Redesigning a nanobody against a Sel1 repeat protein from Parvularcula

The surface this nanobody covers is mostly helical, with an adjoining loop, and it mixes hydrophobic side chains with polar and charged ones. It belongs to a Sel1 repeat family protein from Parvularcula, possibly just one domain of it. Every structure and binding outcome here comes from computation, and none has been measured.

Target sequence: MSIETRIEEILSAERVPSADEMYRMGIEASTGVEGGGVDLVAAHKWFNLAALQGNEEAMFYRRQITEEMDSRQVAAAQRDAREWLRKHRPAVTPAA

Starting nanobody: DVQLVESGGGLVQAGGSLGLSCAASGTRNILHTVGWYRQAPGKQREMVATSDAGGSTNYADSAKGRFTISRDNAKNTVYLQMNSLKPEDTAVYYCNYLLPPVDGVRPQYWGQGTQVTVSS

Numbering is sequential along each chain and follows no antibody scheme. Each round changes the incumbent, the best design so far, and is compared with it. Changes are always in the binder.

Round 1 tries Ile30Leu, Ala53Lys, Leu99Ile and Pro100Ile, and the calculation strongly disfavors them. In the starting design, binder Ile30 lies against target Leu40, Ile65 and Glu68, Ala53 grazes target Gln64, Leu99 touches target Val33, and Pro100 rests on target Ile27 and Tyr61. The variant has no reliable docking arrangement, so no single change can be blamed.

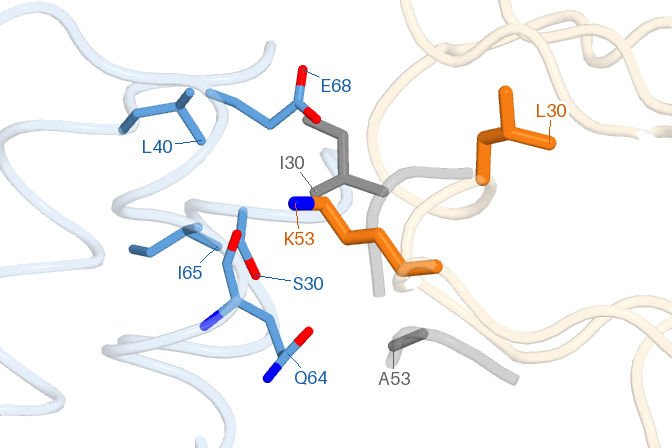
Ile30Leu and Ala53Lys overlaid on the earlier pose near target Leu40, Gln64, Ile65 and Glu68, with old side chains gray, new ones orange and target residues blue. The close-ups each come from a single predicted structure, whose polar contacts are dashed; the description keeps to bonds found in a majority of the models.

Round 2 combines Leu31Phe, Leu99Phe, Pro100Val and Val102Thr, giving a far poorer predicted binder. Binder Leu31 sits among target Ser30, Phe47, Tyr61, Gln64 and Ile65, while Val102 meets target Tyr23, Arg24 and Ile27. The variant cannot be placed with confidence. Crowding by the rings, loss of proline's rigidity or a hydroxyl in a hydrophobic contact could each contribute.

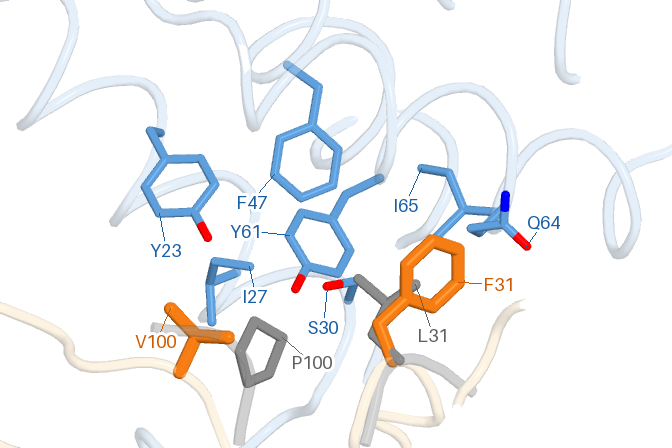
Leu31Phe and Pro100Val overlaid on the earlier pose near target Ile27, Phe47 and Tyr61.

Round 3 brings Asn29Met, Val102Ile, Val105Arg and Pro107Ile, which together are predicted to be beneficial and become the incumbent. Binder positions 29, 105 and 107 have no persistent target contact before or after. Ile102 keeps target Arg24 but loses Tyr23 and Ile27, and binder Leu99 picks up target Thr31. These contacts do not explain the gain.

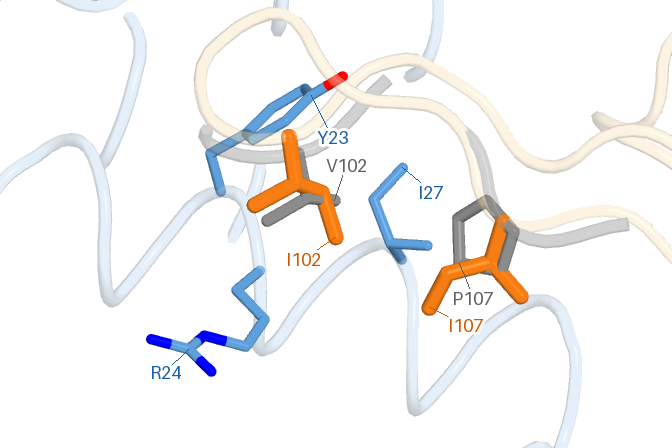
Val102Ile and Pro107Ile with target Tyr23, Arg24 and Ile27.

Round 4 makes one change, His32Ser, computed to be highly unfavorable. The histidine leans on target Thr31, whereas the shorter serine holds no lasting contact, and binder Leu31 loses target Gln64. In this version of the interface, the ring may help seat CDR1.

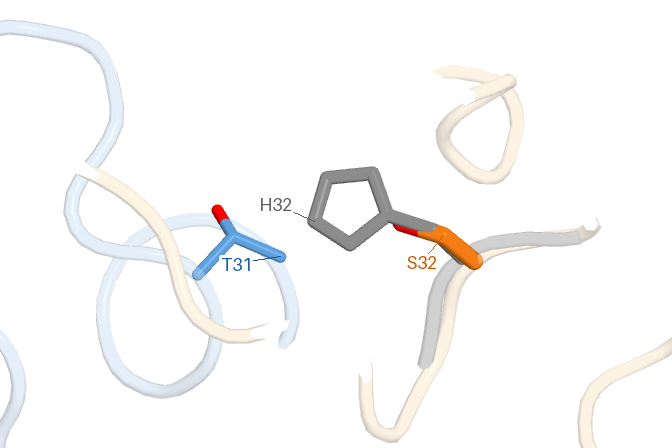
His32Ser beside target Thr31.

In round 5, Thr27Val, Arg28Glu, Gly54Leu and Pro100Ile are predicted to be severely deleterious. Binder Thr27 hydrogen bonds to the backbone of target Thr31, Arg28 lies against target Val38, and Gly54 skims target Phe60 and Gln64. No trustworthy complex emerges. Valine lacks threonine's hydroxyl, but that is only one suspect beside a charge reversal, added bulk and a lost proline.

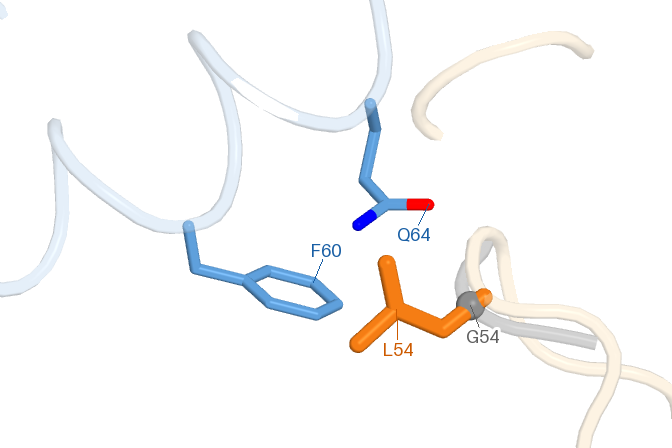
Gly54Leu overlaid on the earlier pose near target Phe60 and Gln64.

Round 6 tests Leu31Ile, which the calculation favors, and it is carried forward. The leucine contacts target Phe47, Tyr61, Gln64 and Ile65. Isoleucine keeps Tyr61 and trades the others for target Ile27 and Thr31, while binder Ile30 takes over Gln64. Backbone hydrogen bonds from binder Arg28 to target Thr31 and from binder Pro101 to target Tyr23 disappear. Since the two side chains are isomers, the gain probably comes from shape, with branching nearer the backbone fitting this spot better.

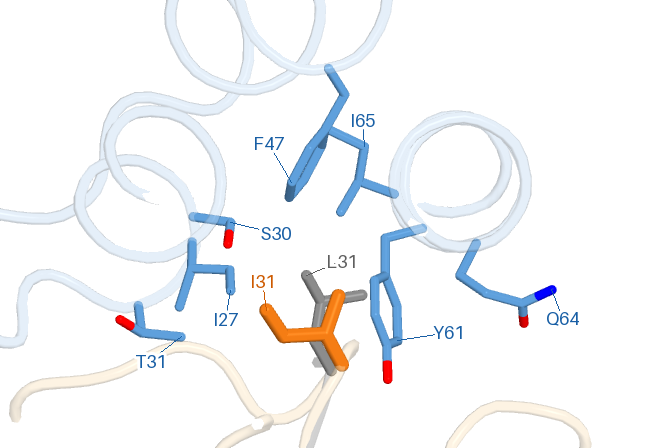
Leu31Ile among target Ile27, Thr31, Phe47, Tyr61, Gln64 and Ile65.

Round 7 introduces Arg28Tyr, Gly54Leu, Pro101Trp and Ile102Val, and the set is heavily disfavored by the calculation. In the incumbent, binder Arg28 touches target Val38 and forms a salt bridge with Glu68, and Ile102 covers target Arg24 and Ile27. Binder Gly54 and Pro101 only brush the surface. The variant's placement is uncertain, perhaps because large side chains do not fit at those edges or because the charge is gone.

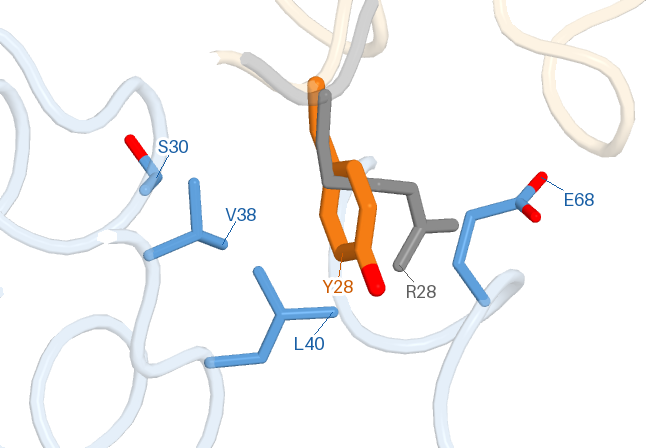
Arg28Tyr near target Ser30, Val38, Leu40 and Glu68.

Round 8 pairs Thr27Phe with Leu99Thr, for a much poorer predicted binder. Phe27 gives up the hydrogen bond to target Thr31 and only grazes Thr31 and Val33, while binder Thr99 loses leucine's hold on both. Binder Ala53 gains target Gln64 and the backbone bonds lost in round 6 return, but Arg28 loses its salt bridge and Ile30 loses Gln64. The weakened grip around target Thr31 is a plausible cause.

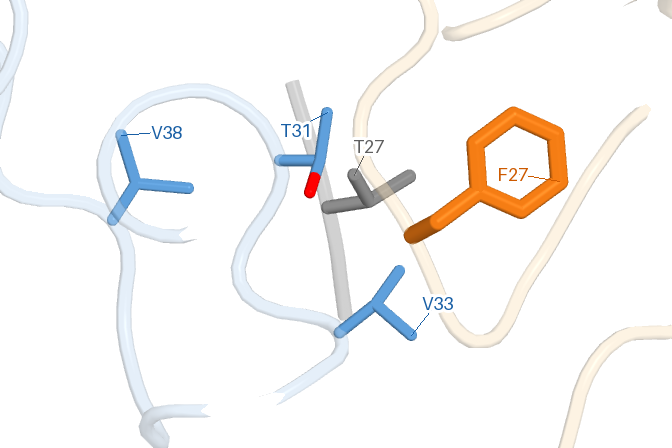
Thr27Phe near target Thr31, Val33 and Val38.

Round 9, with Gly54Val and Pro100Thr, is computed to be very unfavorable, and no dependable pose is found. Valine adds a branched side chain where glycine passes close to target Phe60 and Gln64. Threonine replaces a rigid, nonpolar ring on target Ile27 and Tyr61 with something more flexible and polar. Either could be responsible.

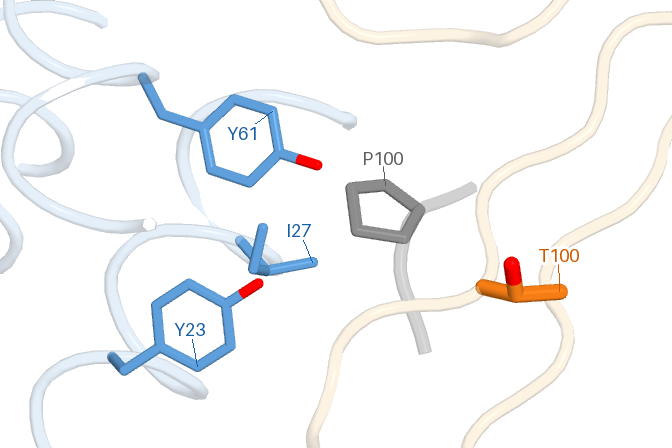
Pro100Thr near target Tyr23, Ile27 and Tyr61.

For round 10 the changes are Gly26Gln, Arg28Asn, Ile31Met and Asp103Gln, predicted to be strongly deleterious. They remove the charges that pair binder Arg28 with target Glu68 and binder Asp103 with target Arg24. They also put a flexible chain in place of Ile31 and enlarge a glycine near target Thr31. The resulting complex is too uncertain to separate these effects.

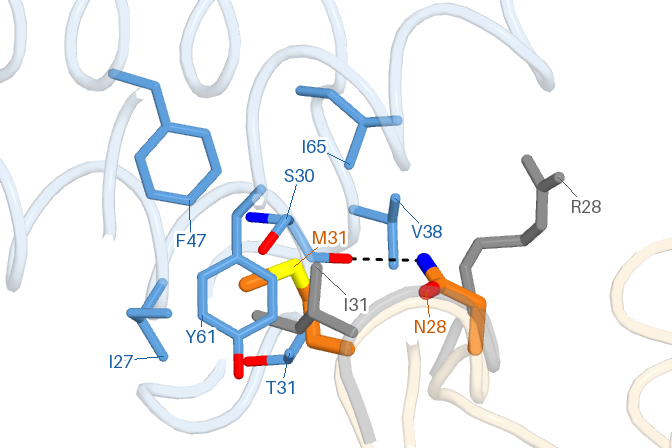
Ile31Met and Arg28Asn near target Ile27, Thr31, Val38 and Tyr61.

Round 11 tries Thr27Tyr alone, and the calculation disfavors it by a wide margin. The ring does settle against target Thr31 and Val33, but the hydrogen bond to the Thr31 backbone is lost. As with phenylalanine in round 8, this suggests that an aromatic ring cannot replace a short, well-placed polar group here.

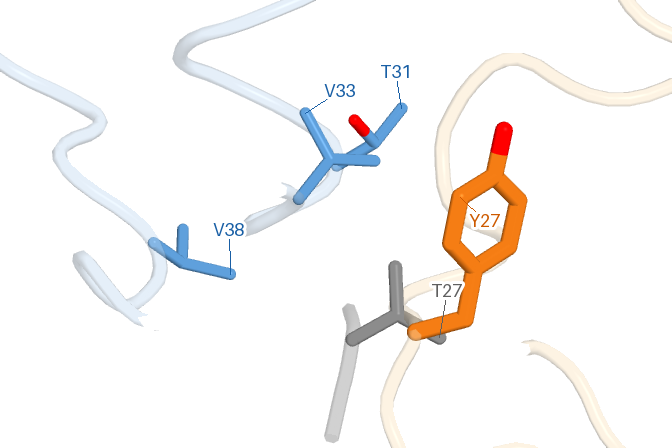
Thr27Tyr beside target Thr31, Val33 and Val38.

In round 12, Leu99Phe and Pro100Trp yield a far poorer predicted binder. Binder Leu99 lies on target Thr31 and Val33, and Pro100 on target Ile27 and Tyr61. With aromatics at both positions there is no convincing docked structure, possibly because CDR3 sits too close to the target to accommodate them.

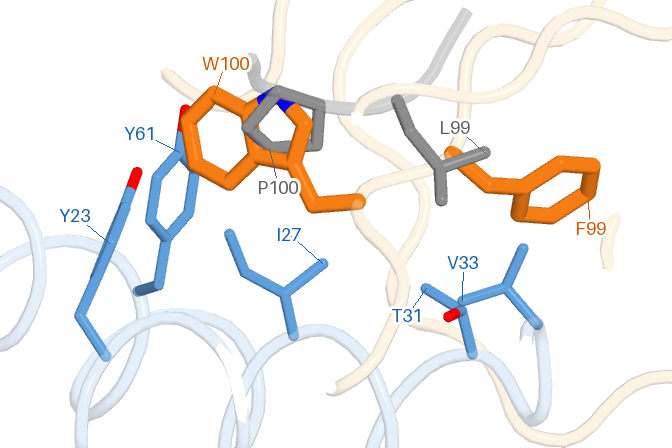
Pro100Trp and Leu99Phe overlaid on the earlier pose near target Ile27, Thr31, Val33 and Tyr61.

Round 13 makes Ile30Glu and Asp103Tyr, computed to be highly unfavorable. Binder Ile30 nestles among target Leu40, Gln64, Ile65 and Glu68, so glutamate would put a negative charge beside hydrophobic groups and another acid. Tyrosine cannot keep the salt bridge to target Arg24. Both explanations are inferences, since the variant has no reliable pose.

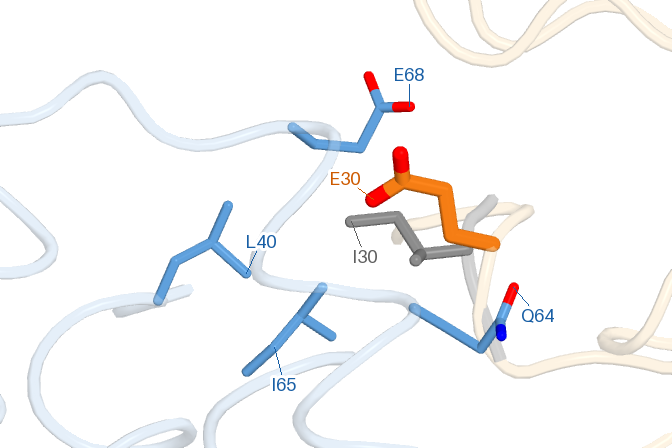
Ile30Glu overlaid on the earlier pose near target Leu40, Gln64, Ile65 and Glu68.

Round 14 combines His32Ser with Leu99Ala, and the pair is predicted to be beneficial and joins the incumbent. Both smaller side chains pull back, leaving Ser32 only light contact with target Thr31 and Ala99 with target Val33. Elsewhere, binder Gly54 and Ala74 gain backbone hydrogen bonds to target Gln64 and Glu68 respectively, and binder Tyr109 reaches target Val33, although Arg28 loses its salt bridge. Trimming may let the nanobody settle differently. His32Ser alone was strongly disfavored in round 4, so its effect appears to depend on context, perhaps on Ala99 or the intervening Leu31Ile.

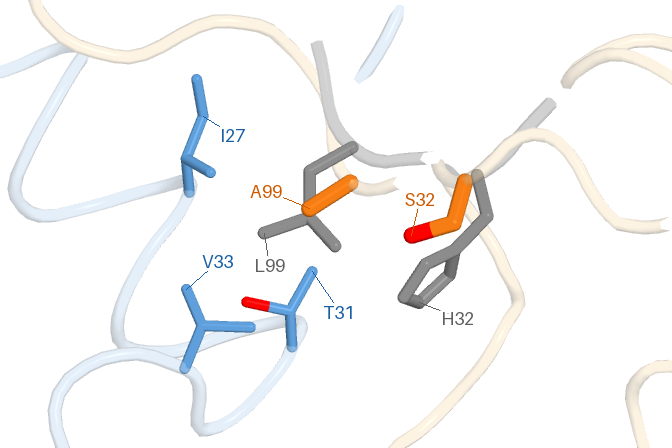
Leu99Ala and His32Ser near target Ile27, Thr31 and Val33.

Round 15 tests Gly54Phe and Asp103Gly, which the calculation sharply disfavors. Phe54 contacts target Phe60 but loses the backbone hydrogen bond to Gln64, and Gly103 loses the salt bridge to target Arg24. Binder Ile30, Ala53 and Asn73 also let go of target Leu40, Phe60 and Glu68 respectively. Salt bridges gained from binder Arg28 to target Glu68 and binder Arg105 to target Glu34 evidently do not compensate.

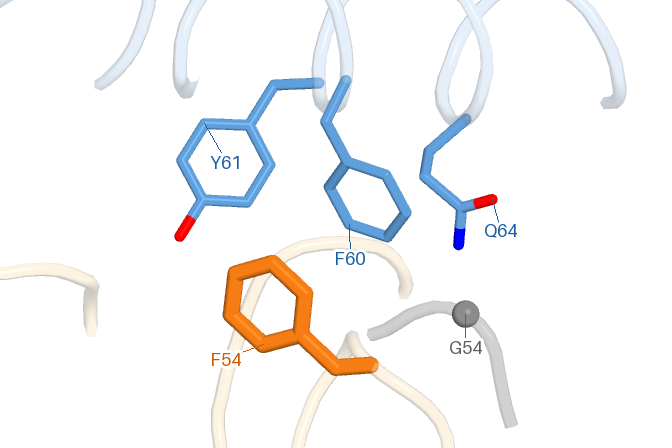
Gly54Phe near target Phe60, Tyr61 and Gln64.

Round 16 changes only Arg28Ile, and the result is a much poorer predicted binder. Arginine lies along target Val38, whereas isoleucine touches target Ser30. Binder Ile30 loses target Leu40, Ile31 loses target Ile27, and Ala74 loses its bond to target Glu68. The incumbent has no salt bridge here, so arginine's value may lie in a long, flexible chain that lets CDR1 sit properly.

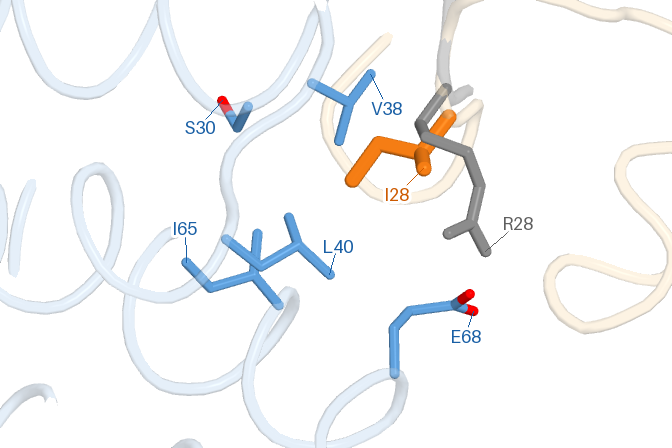
Arg28Ile near target Ser30, Val38, Leu40 and Glu68.

In round 17, Ile31Tyr and Ile102Val are predicted to be severely deleterious, leaving no credible pose. Binder Ile31 fits between target Ile27, Thr31 and Tyr61, where tyrosine may be too large. Valine trims the side chain covering target Arg24 and Ile27, but the starting design docks with it, which makes tyrosine the likelier cause.

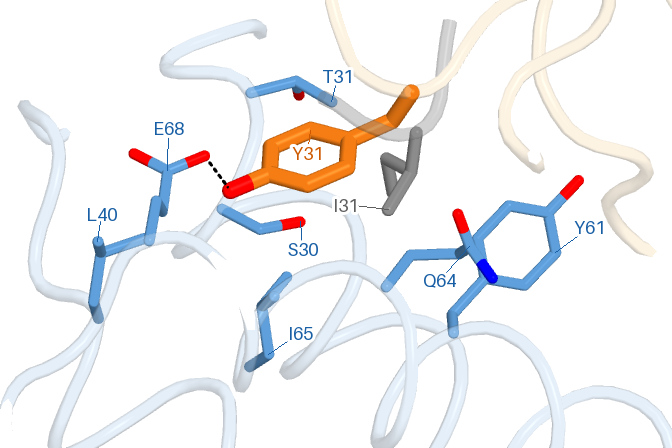
Ile31Tyr near target Thr31, Tyr61, Gln64 and Ile65.

Round 18 tries Ile102Tyr, predicted to be about neutral, so the incumbent stays. Tyrosine keeps target Arg24 and Ile27, adds Tyr23 and Glu28, and hydrogen bonds to that glutamate. Binder Arg105 also gains a salt bridge to target Glu34. There seems to be room for a ring, but the added contacts bring no clear benefit, perhaps because the polar groups must give up water to make them.

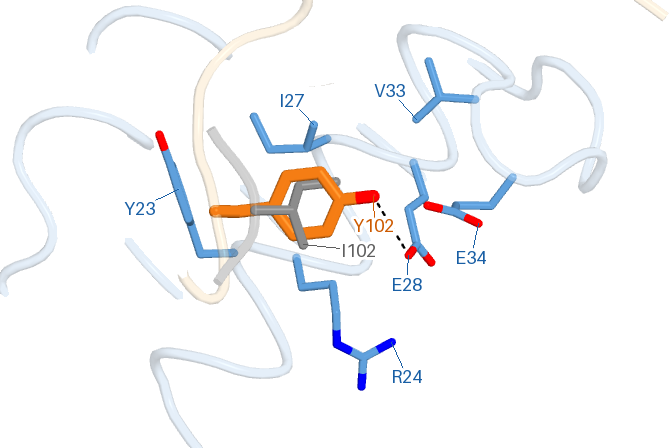
Ile102Tyr with target Tyr23, Arg24, Ile27 and Glu28.

Round 19 pairs Ile31Asn with Ile107Asn and is computed to be very unfavorable. Binder Ile31 contacts target Ile27, Thr31 and Tyr61, and Ile107 by now rests on target Val33. The variant cannot be docked with confidence. Polar amides probably suit these largely nonpolar contacts poorly, though neither change is tested alone.

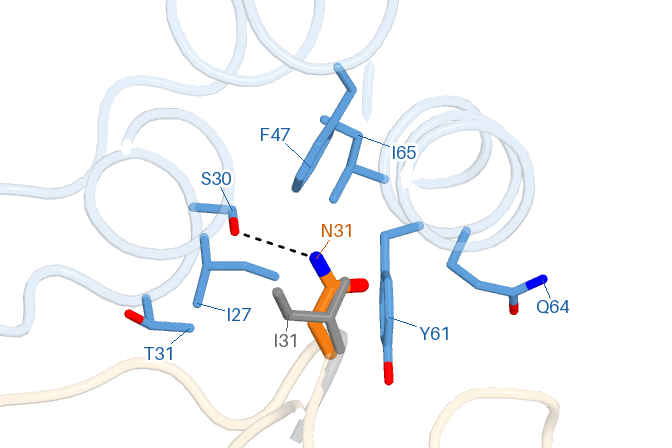
Ile31Asn near target Ile27, Thr31, Phe47 and Tyr61.

The best design is the round 14 incumbent, a far better predicted binder than the start, with a confidently modelled interface. It carries Asn29Met, Leu31Ile, His32Ser, Leu99Ala, Val102Ile, Val105Arg and Pro107Ile.

Final nanobody: DVQLVESGGGLVQAGGSLGLSCAASGTRMIISTVGWYRQAPGKQREMVATSDAGGSTNYADSAKGRFTISRDNAKNTVYLQMNSLKPEDTAVYYCNYLAPPIDGRRIQYWGQGTQVTVSS

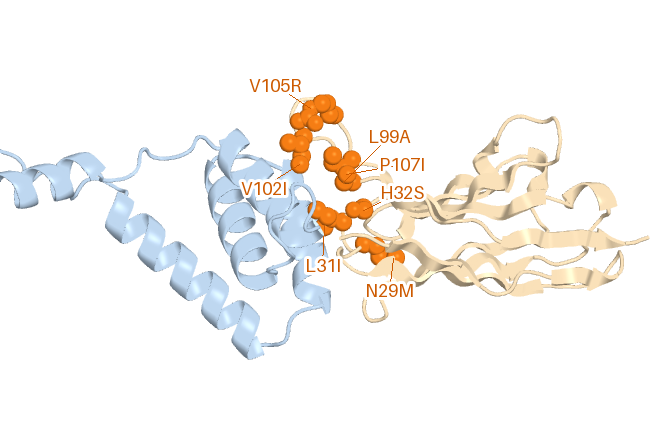
The whole final complex, with the target pale blue, the binder pale orange and side chains that differ from the start as orange spheres.

The predictions favor a compact hydrophobic center: binder Ile31 and Pro100 on target Ile27 and Tyr61, and binder Ile30 against target Leu40 and Ile65. Single changes support isoleucine over leucine at binder position 31, a small hydrogen-bonding threonine at 27 facing the target Thr31 backbone, and arginine at 28 along target Val38. Binder position 102 accepts isoleucine or tyrosine over target Arg24 and Ile27.

Around that center, the favored design pairs binder Asp103 with target Arg24, covers target Val33 with binder Ile107 and Tyr109, and makes backbone hydrogen bonds from binder Gly54 and Ala74 to target Gln64 and Glu68. Small residues at binder positions 32 and 99 are favored as a pair.

The calculations argue against aromatics at binder position 27 and isoleucine at 28. Less certainly, because these changes came in combinations, they argue against enlarging Gly54, replacing Pro100, removing the charge of Asp103, or putting polar residues at 30 or polar or bulky ones at 31. On this surface, fit appears to count for more than extra contacts.